# Fitting a minibinder to a bacterial phosphoribosyltransferase

A leucine sits in a surface loop of the target, a predicted phosphoribosyltransferase from bacteria. It shares the loop with a proline, an asparagine and a phenylalanine, and a nearby helix offers a lysine and another leucine.

The target: MFKDRVDAGKKLAEKLKELEPFENSIILALPRGGVPVAYEVAKILNIPLDVIIVRKLGAPLNEEFAIGSLVEGNPERVILNEDVIRKLGIEKKYLDEVINKERNELHRREELYRKSQNILSTIKNKKVILIDDGVATGYTIKAALTAIREQEPSSIIVALPVAPLDALRELDRLADQVIILETPEPFWAVGAHYKYFNQTSDTEVVKLLNQF

The starting binder, 74 residues long: MERLKRALKQEVDDLVQAILDEFGPQYADLLGRMRDLARRQIQAARSPEEARKRAKIHLAMLKAKAEEFEALRQ

Structure prediction before any mutation:
């Protein structure tokens, strides 16, 4: 049980110290909730911090059900679960509409959070530490890993305060190293493992990123 | 039309229970929310055709989630 994202970030940083030094490294946070966690890590380890913006593409009749992801970049990467799309009988018109909707939100976040060029063009040969506040199914973090790997970083570390054990196995196949502080059984929602888990605002994200 | 809606909602309930029986109670909250949403949208359908279409989509989503659970179990 973590008190809040600040507490989780400090504990995650202490665990990551075991892997020092972090030469030529960058921390990428999954906004919004990953940013307060990653900020504490970046501050303690003295590593540059930025975000990687990923949007979930929701199914018809259930926006929480993922059928794909949209990852920032130039070009933007659309990652689709083709098997699910076929099985649900999802029409191209709907898919185009949801991609466009989420593209608009992705661009809004890019404009608000980032003052400079696409972060993905800058990570070649760097050690990337990818951080979120937790993972349940891992859909967005897996999409981020795919986009990051395509940029040929020297290595990828996934660092999370909390996730189910099954997620650890899957992430181990996608990253060079996976650090998860707690793998509770049973696993509930990510927020159930925090005493305080208020939604992180755009203002908070911008404030924290501007301190780097 | 109410008889059809009841039968479709029962099909959803049966599938949710089968998935819970197979994969365990840690998924009960998620599957319960999916079931409740499906039942509400089937009930809100304005024609038998719409009810069947909504049910088909929700059942497909539940099946896809079960496949995801199976993949995680390996």
């Amino acid at each position: 049980m973590f008190k809040d994202r600040v507490d989780a970030g400090k504990k995650l940083a202490e665990k990551l110290k075991e892997l020092e030094p972090f030469e030529n490294s960058i921390i990428l946070a999954l906004p919004r909730g990953g940013v307060p966690v990653a900020y504490e890590v970046a501050k303690i380890l003295n590593i540059p911090l930025d975000v990687i913006i990923v949007r979930k593409l929701g199914a018809p009749l259930n926006e929480e059900f993922a059928i794909g992801s949209l990852v920032e970049g130039n070009p933007e990467r659309v990652i689709l679960n083709e098997d699910v799309i076929r099985k649900l009988g999802i029409e191209k018109k709907y898919l185009d509409e949801v991609i466009n909707k989420e593209r608009n939100e992705l661009h809004r976040r890019e404009e608000l959070y980032r003052k400079s060029q696409n972060i993905l063009s800058t990570i070649k040969n760097k050690k990337v530490i990818l951080i979120d506040d937790g993972v349940a199914t891992g859909y967005t973090i897996k999409a981020a890993l795919t986009a990051i790997r395509e940029q040929e970083p020297s290595s990828i570390i996934v660092a999370l305060p909390v996730a189910p054990l099954d997620a650890l196995r899957e992430l181990d196949r996608l990253a060079d190293q996976v650090i998860i502080l707690e793998t509770p059984e049973p696993f509930w929602a990510v927020g159930a493992h925090y005493k305080y888990f208020n939604q992180t605002s755009d203002t908070e994200v911008v404030k924290l990123l501007n301190q780097f | 039309m109410e008889r059809l809606k009841r039968a479709l909602k029962q099909e959803v309930d049966d599938l949710v229970q089968a998935i819970l029986d197979e994969f365990g109670p840690q998924y009960a909250d998620l599957l319960g929310r999916m079931r409740d949403l499906a039942r509400r949208q089937i009930q809100a359908a304005r024609s038998p055709e719409e009810a069947r279409k909504r049910a088909k989509i929700h059942l497909a989503m539940l099946k896809a989630k079960a496949e995801e659970f199976e993949a995680l179990r390996q």

The binder's second and third helices face this site. Each trial alters the incumbent, the best design so far. All structures and outcomes here come from computation, and none has been measured in the laboratory.

## Ala60Met and Met61Val

Binder Ala60 rests on target Leu88, and binder Met61 on target Asn62, Phe65 and Leu88. What happens if they become methionine and valine?

Predicted affinity decreases sharply, and the starting design stays. No reliable pose emerges. Crowding at 60 or lost reach at 61 could be responsible.

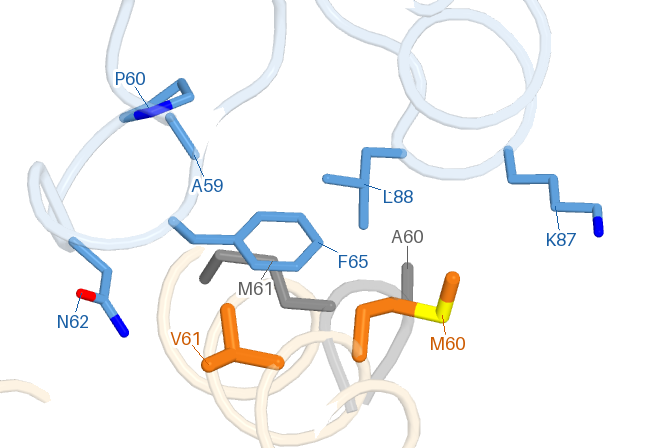
Ala60Met and Met61Val, old side chains gray and new ones orange, with target Asn62, Phe65, Leu88 and their neighbours in blue. Only one of the repeated predictions is pictured each time, with dashes for its possible hydrogen bonds; the description keeps to bonds found in a majority of the models.

## Met34Trp and Leu37Gln

Binder Met34 touches target Phe65, and binder Leu37 meets target Asn62. How do tryptophan and glutamine fare there?

The pair is predicted to be tolerated, leaving the incumbent in place. Trp34 lies against target Asn62, Glu64 and Phe65 and hydrogen-bonds to Glu64, while Gln37 only grazes the loop. Gains and losses may cancel.

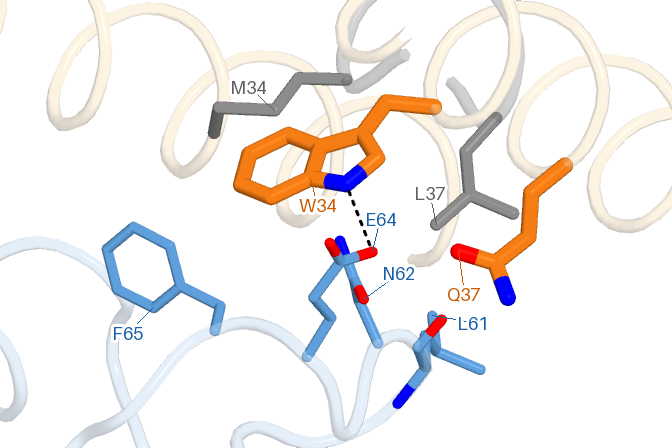
Met34Trp and Leu37Gln beside target Leu61, Asn62, Glu64 and Phe65.

## Leu37Phe and His58Phe

Binder Leu37 and His58 lean on target Asn62 and Leu61, respectively. What if both become phenylalanine?

This variant is far less likely to bind, by the model, and is dropped. Its placement is uncertain, so crowding of the loop by the rings is only a guess.

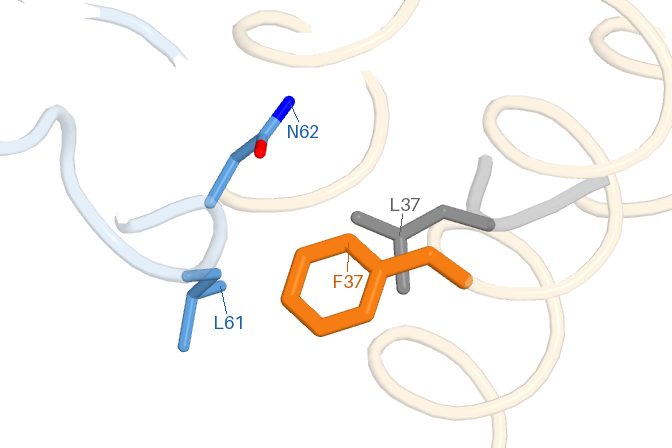
Leu37Phe beside target Leu61 and Asn62.

## Gln26Ile and Gln41Lys

Binder Gln26 brushes target Phe187, while binder Gln41 touches target Leu61 and hydrogen-bonds to its backbone. What do isoleucine and lysine do here?

Together they are predicted to be severely damaging, and neither is kept. No dependable pose results. Lysine may be a poor substitute for a neutral amide, but its effect is not isolated.

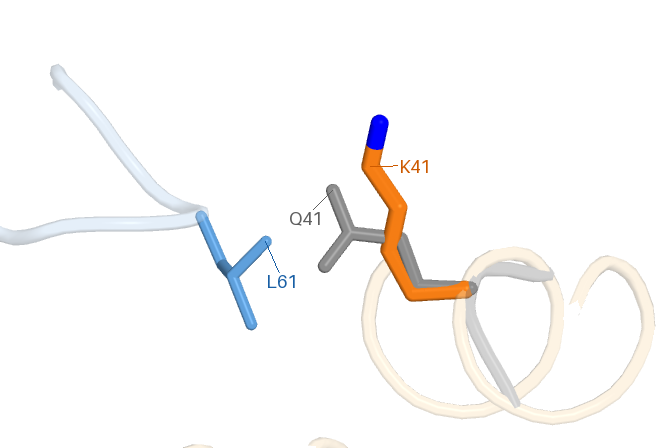
Gln41Lys near target Leu61, with the variant laid onto the earlier design's pose.

## Ile57Leu

Binder Ile57 contacts target Leu61. Does changing it to its isomer, leucine, matter?

The modelled interface improves, and this becomes the incumbent. Leu57 reaches target Pro60 and Leu88 as well as Leu61. Branching farther from the backbone probably lets it bridge the target's loop and helix.

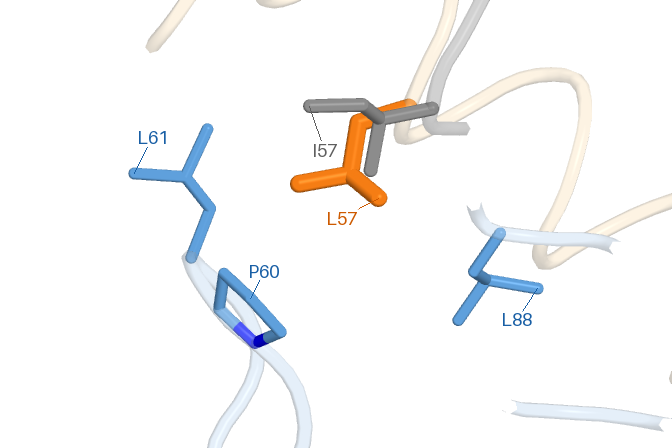
Ile57Leu with target Pro60, Leu61 and Leu88.

## Gln41Leu and Leu57Ala

Binder Gln41 bonds to the backbone of target Leu61, and binder Leu57 spans target Pro60, Leu61 and Leu88. What follows from leucine at 41 and alanine at 57?

The result is expected to be a much weaker binder and is set aside. It has no trustworthy pose, but leucine's side chain cannot hydrogen-bond and alanine fills little space, so either could contribute.

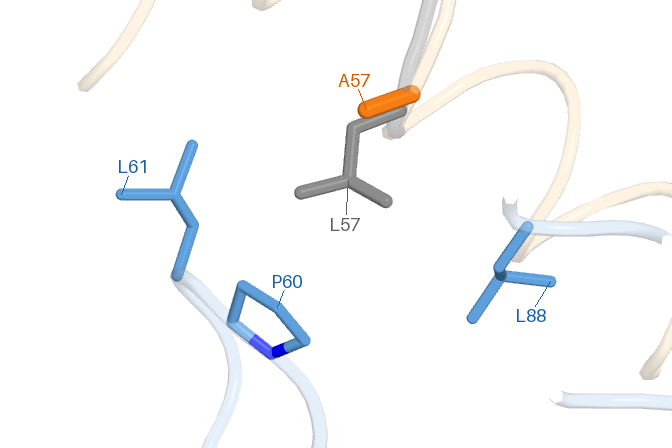
Leu57Ala with target Pro60, Leu61 and Leu88, the variant superposed on the earlier design's pose.

## Ala64Val and Glu68His

Binder Ala64 scarcely reaches target Phe65 and Leu88, and binder Glu68 has no lasting partner on the target. What comes of valine and histidine?

Predicted affinity increases, and both replacements are carried forward. Val64 settles against target Phe65 and Lys87, while His68 makes no consistent contact. Added nonpolar packing is a plausible cause, though removing a negative charge may also matter.

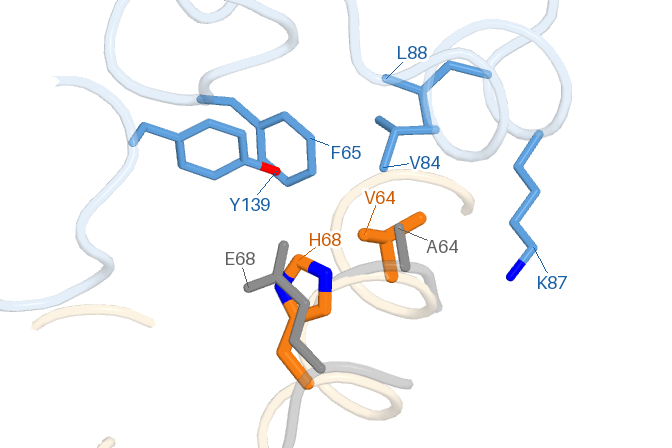
Ala64Val and Glu68His with target Phe65, Val84, Lys87, Leu88 and Tyr139.

## Glu67Gln and His68Ile

Binder Glu67 forms a salt bridge with target Lys87, while binder His68 is largely unengaged. How do glutamine and isoleucine compare?

The modelled interface deteriorates, so the incumbent holds. Gln67 hydrogen-bonds to target Lys87, and Ile68 skims target Tyr139. Losing the charge pair may be the cost, although the replacements are not tested separately.

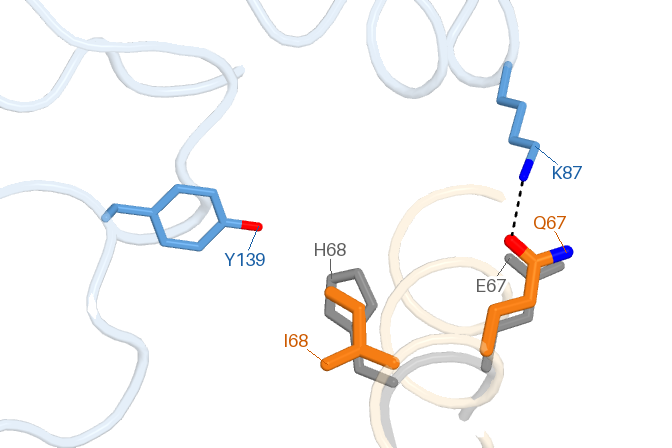
Glu67Gln and His68Ile with target Lys87 and Tyr139.

## Leu57Val

Binder Leu57 lies among target Pro60, Leu61 and Leu88. What about valine, one carbon smaller?

This replacement is predicted to be highly damaging, and leucine stays. Val57 touches only target Leu61, suggesting that it is too short to bridge loop and helix.

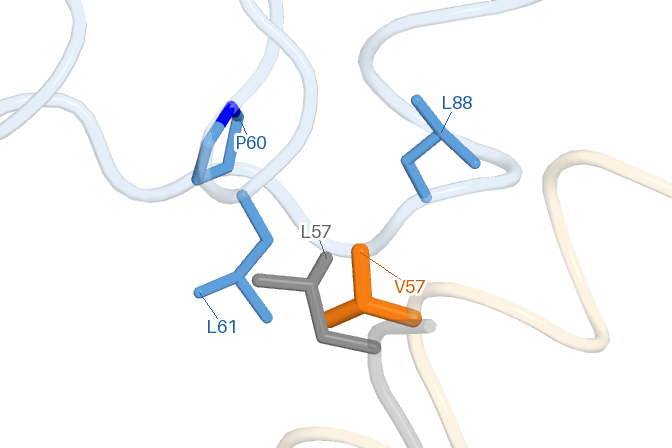
Leu57Val with target Pro60, Leu61 and Leu88.

## Leu37Met

Binder Leu37 presses on target Asn62. How does unbranched methionine behave there?

The variant is expected to be a weaker binder and is not retained. Met37 makes only glancing contact with target Leu61 and Asn62, perhaps because its flexible chain sits less snugly.

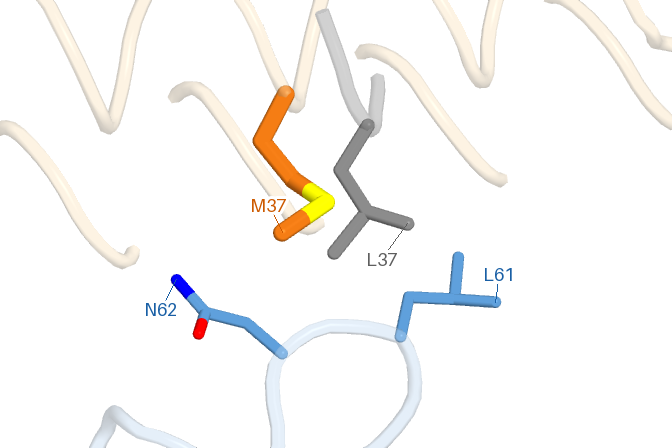
Leu37Met beside target Leu61 and Asn62.

## Met61Ile

Binder Met61 contacts target Asn62, Phe65 and Leu88. What changes with isoleucine?

Predicted affinity decreases, so methionine remains. Ile61 keeps target Phe65 and Leu88 but loses Asn62, and binder Met34 parts from target Phe65. This spot seems to suit a long, pliable side chain.

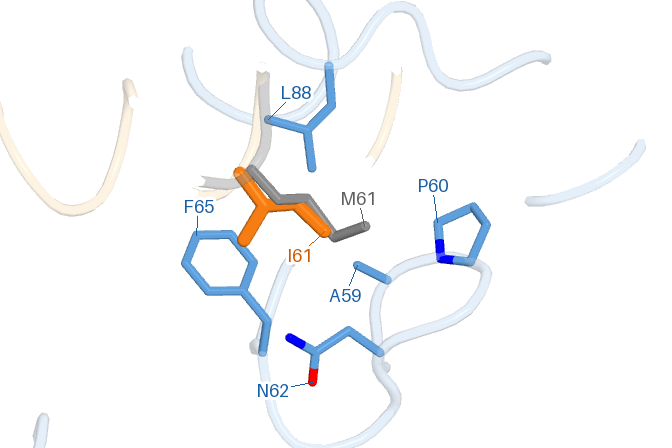
Met61Ile with target Ala59, Pro60, Asn62, Phe65 and Leu88.

## Leu30Glu and Leu37Ile

Binder Leu30 has no persistent target contact, whereas binder Leu37 meets target Asn62. What is the effect of glutamate and isoleucine?

Predicted affinity is essentially unchanged, and so is the incumbent. Glu30 finds no steady partner, and Ile37 still touches target Asn62, apparently serving much as leucine does.

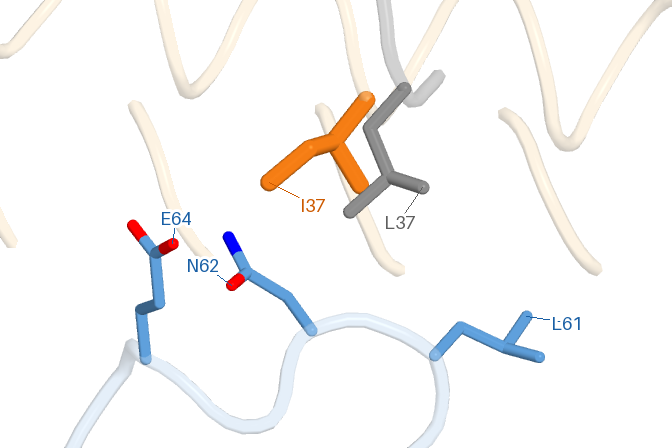
Leu37Ile beside target Leu61, Asn62 and Glu64.

## Leu37Thr and His58Gln

Binder Leu37 sits against target Asn62, and binder His58 against target Leu61. How does the loop receive threonine and glutamine?

The modelled interface deteriorates greatly, and the pair is discarded. Yet Thr37 still contacts target Asn62, and Gln58 hydrogen-bonds to that residue and to the backbone of target Leu61. These contacts do not explain the result, though new hydrogen bonds need not repay the cost of stripping water from polar groups.

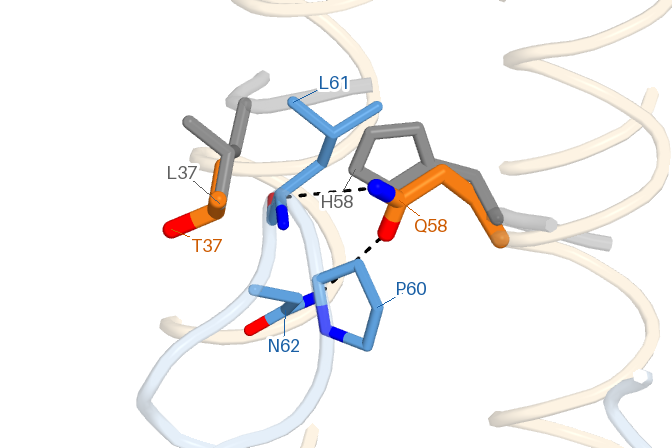
Leu37Thr and His58Gln with target Pro60, Leu61 and Asn62.

## Asp29Tyr and Gln41Asn

Binder Asp29 makes no regular contact with the target, and binder Gln41 bonds to the backbone of target Leu61. Where do tyrosine and asparagine lead?

The design is more likely to bind, by the model, and takes over as incumbent. Tyr29 lies on target Trp188 and Ala189, while Asn41 preserves the bond and packing with target Leu61. Binder Tyr27 also gains a hydrogen bond to target Asp166, and binder Leu72 reaches target Glu170. The wider footprint may help, but neither replacement can take sole credit.

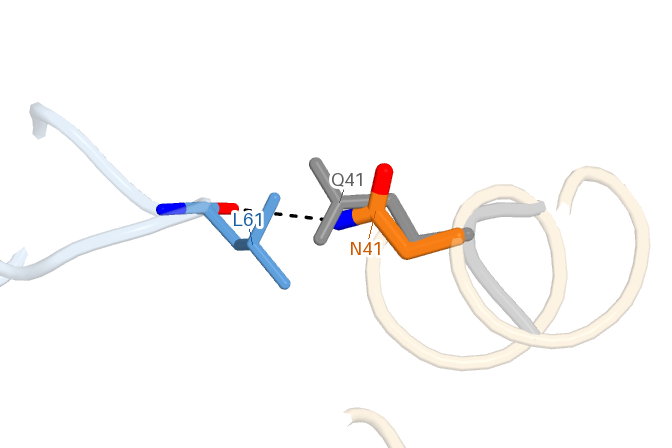
Gln41Asn near target Leu61, with the earlier binder laid onto the variant's pose.

## Leu57Phe

Binder Leu57 touches target Pro60, Leu61 and Leu88. What does the larger phenylalanine do?

It is predicted to be damaging, and leucine is kept. Phe57 holds those contacts and adds target Ile90, but binder Asn41 and Ala60 lose their packing against target Leu61 and Leu88, respectively. The ring may wedge its neighbours away.

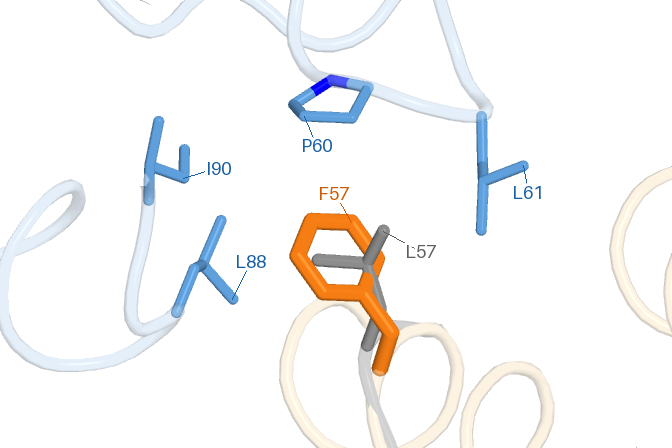
Leu57Phe with target Pro60, Leu61, Leu88 and Ile90.

## Lys53Glu

Binder Lys53 has no stable contact with the target. Does reversing its charge make a difference?

The replacement is predicted to be tolerated, with no clear gain, so the incumbent stands. Glu53 is likewise unengaged, which probably explains the indifference.

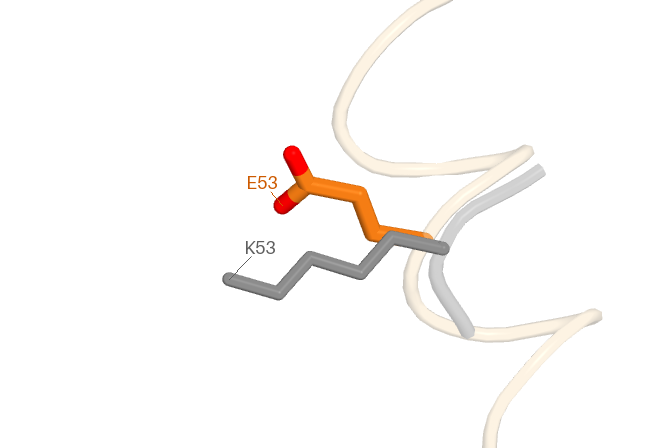
Lys53Glu, with no target residue close enough to be drawn.

## What the target asks of a binder

The best design overall carries Asp29Tyr, Gln41Asn, Ile57Leu, Ala64Val and Glu68His. Its interface is modelled with confidence, and it is expected to be a much stronger binder than the starting design.

Its sequence: MERLKRALKQEVDDLVQAILDEFGPQYAYLLGRMRDLARRNIQAARSPEEARKRAKLHLAMLKVKAEHFEALRQ

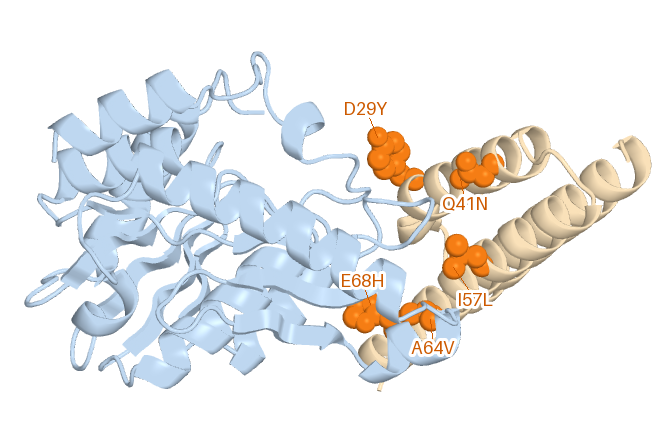
The final complex, target pale blue and binder pale orange, with side chains that differ from the start as orange spheres.

The predictions favor close nonpolar packing around target Leu61, Phe65 and Leu88. The clearest evidence, from single replacements in the binder, supports leucine at 57, methionine over isoleucine at 61, and leucine over methionine at 37, facing target Asn62.

Paired replacements give more tentative advice. They favor a neutral amide at binder position 41 for the backbone of target Leu61, histidine retained at 58, valine at 64 against target Phe65, glutamate at 67 opposite target Lys87, and tyrosine at 29 on target Trp188. Binder positions 30 and 53 appear to accept glutamate.

The predictions argue against shrinking or enlarging binder Leu57, and against putting either two phenylalanines or threonine and glutamine at 37 and 58. In these models, an added contact is no guarantee of a better fit.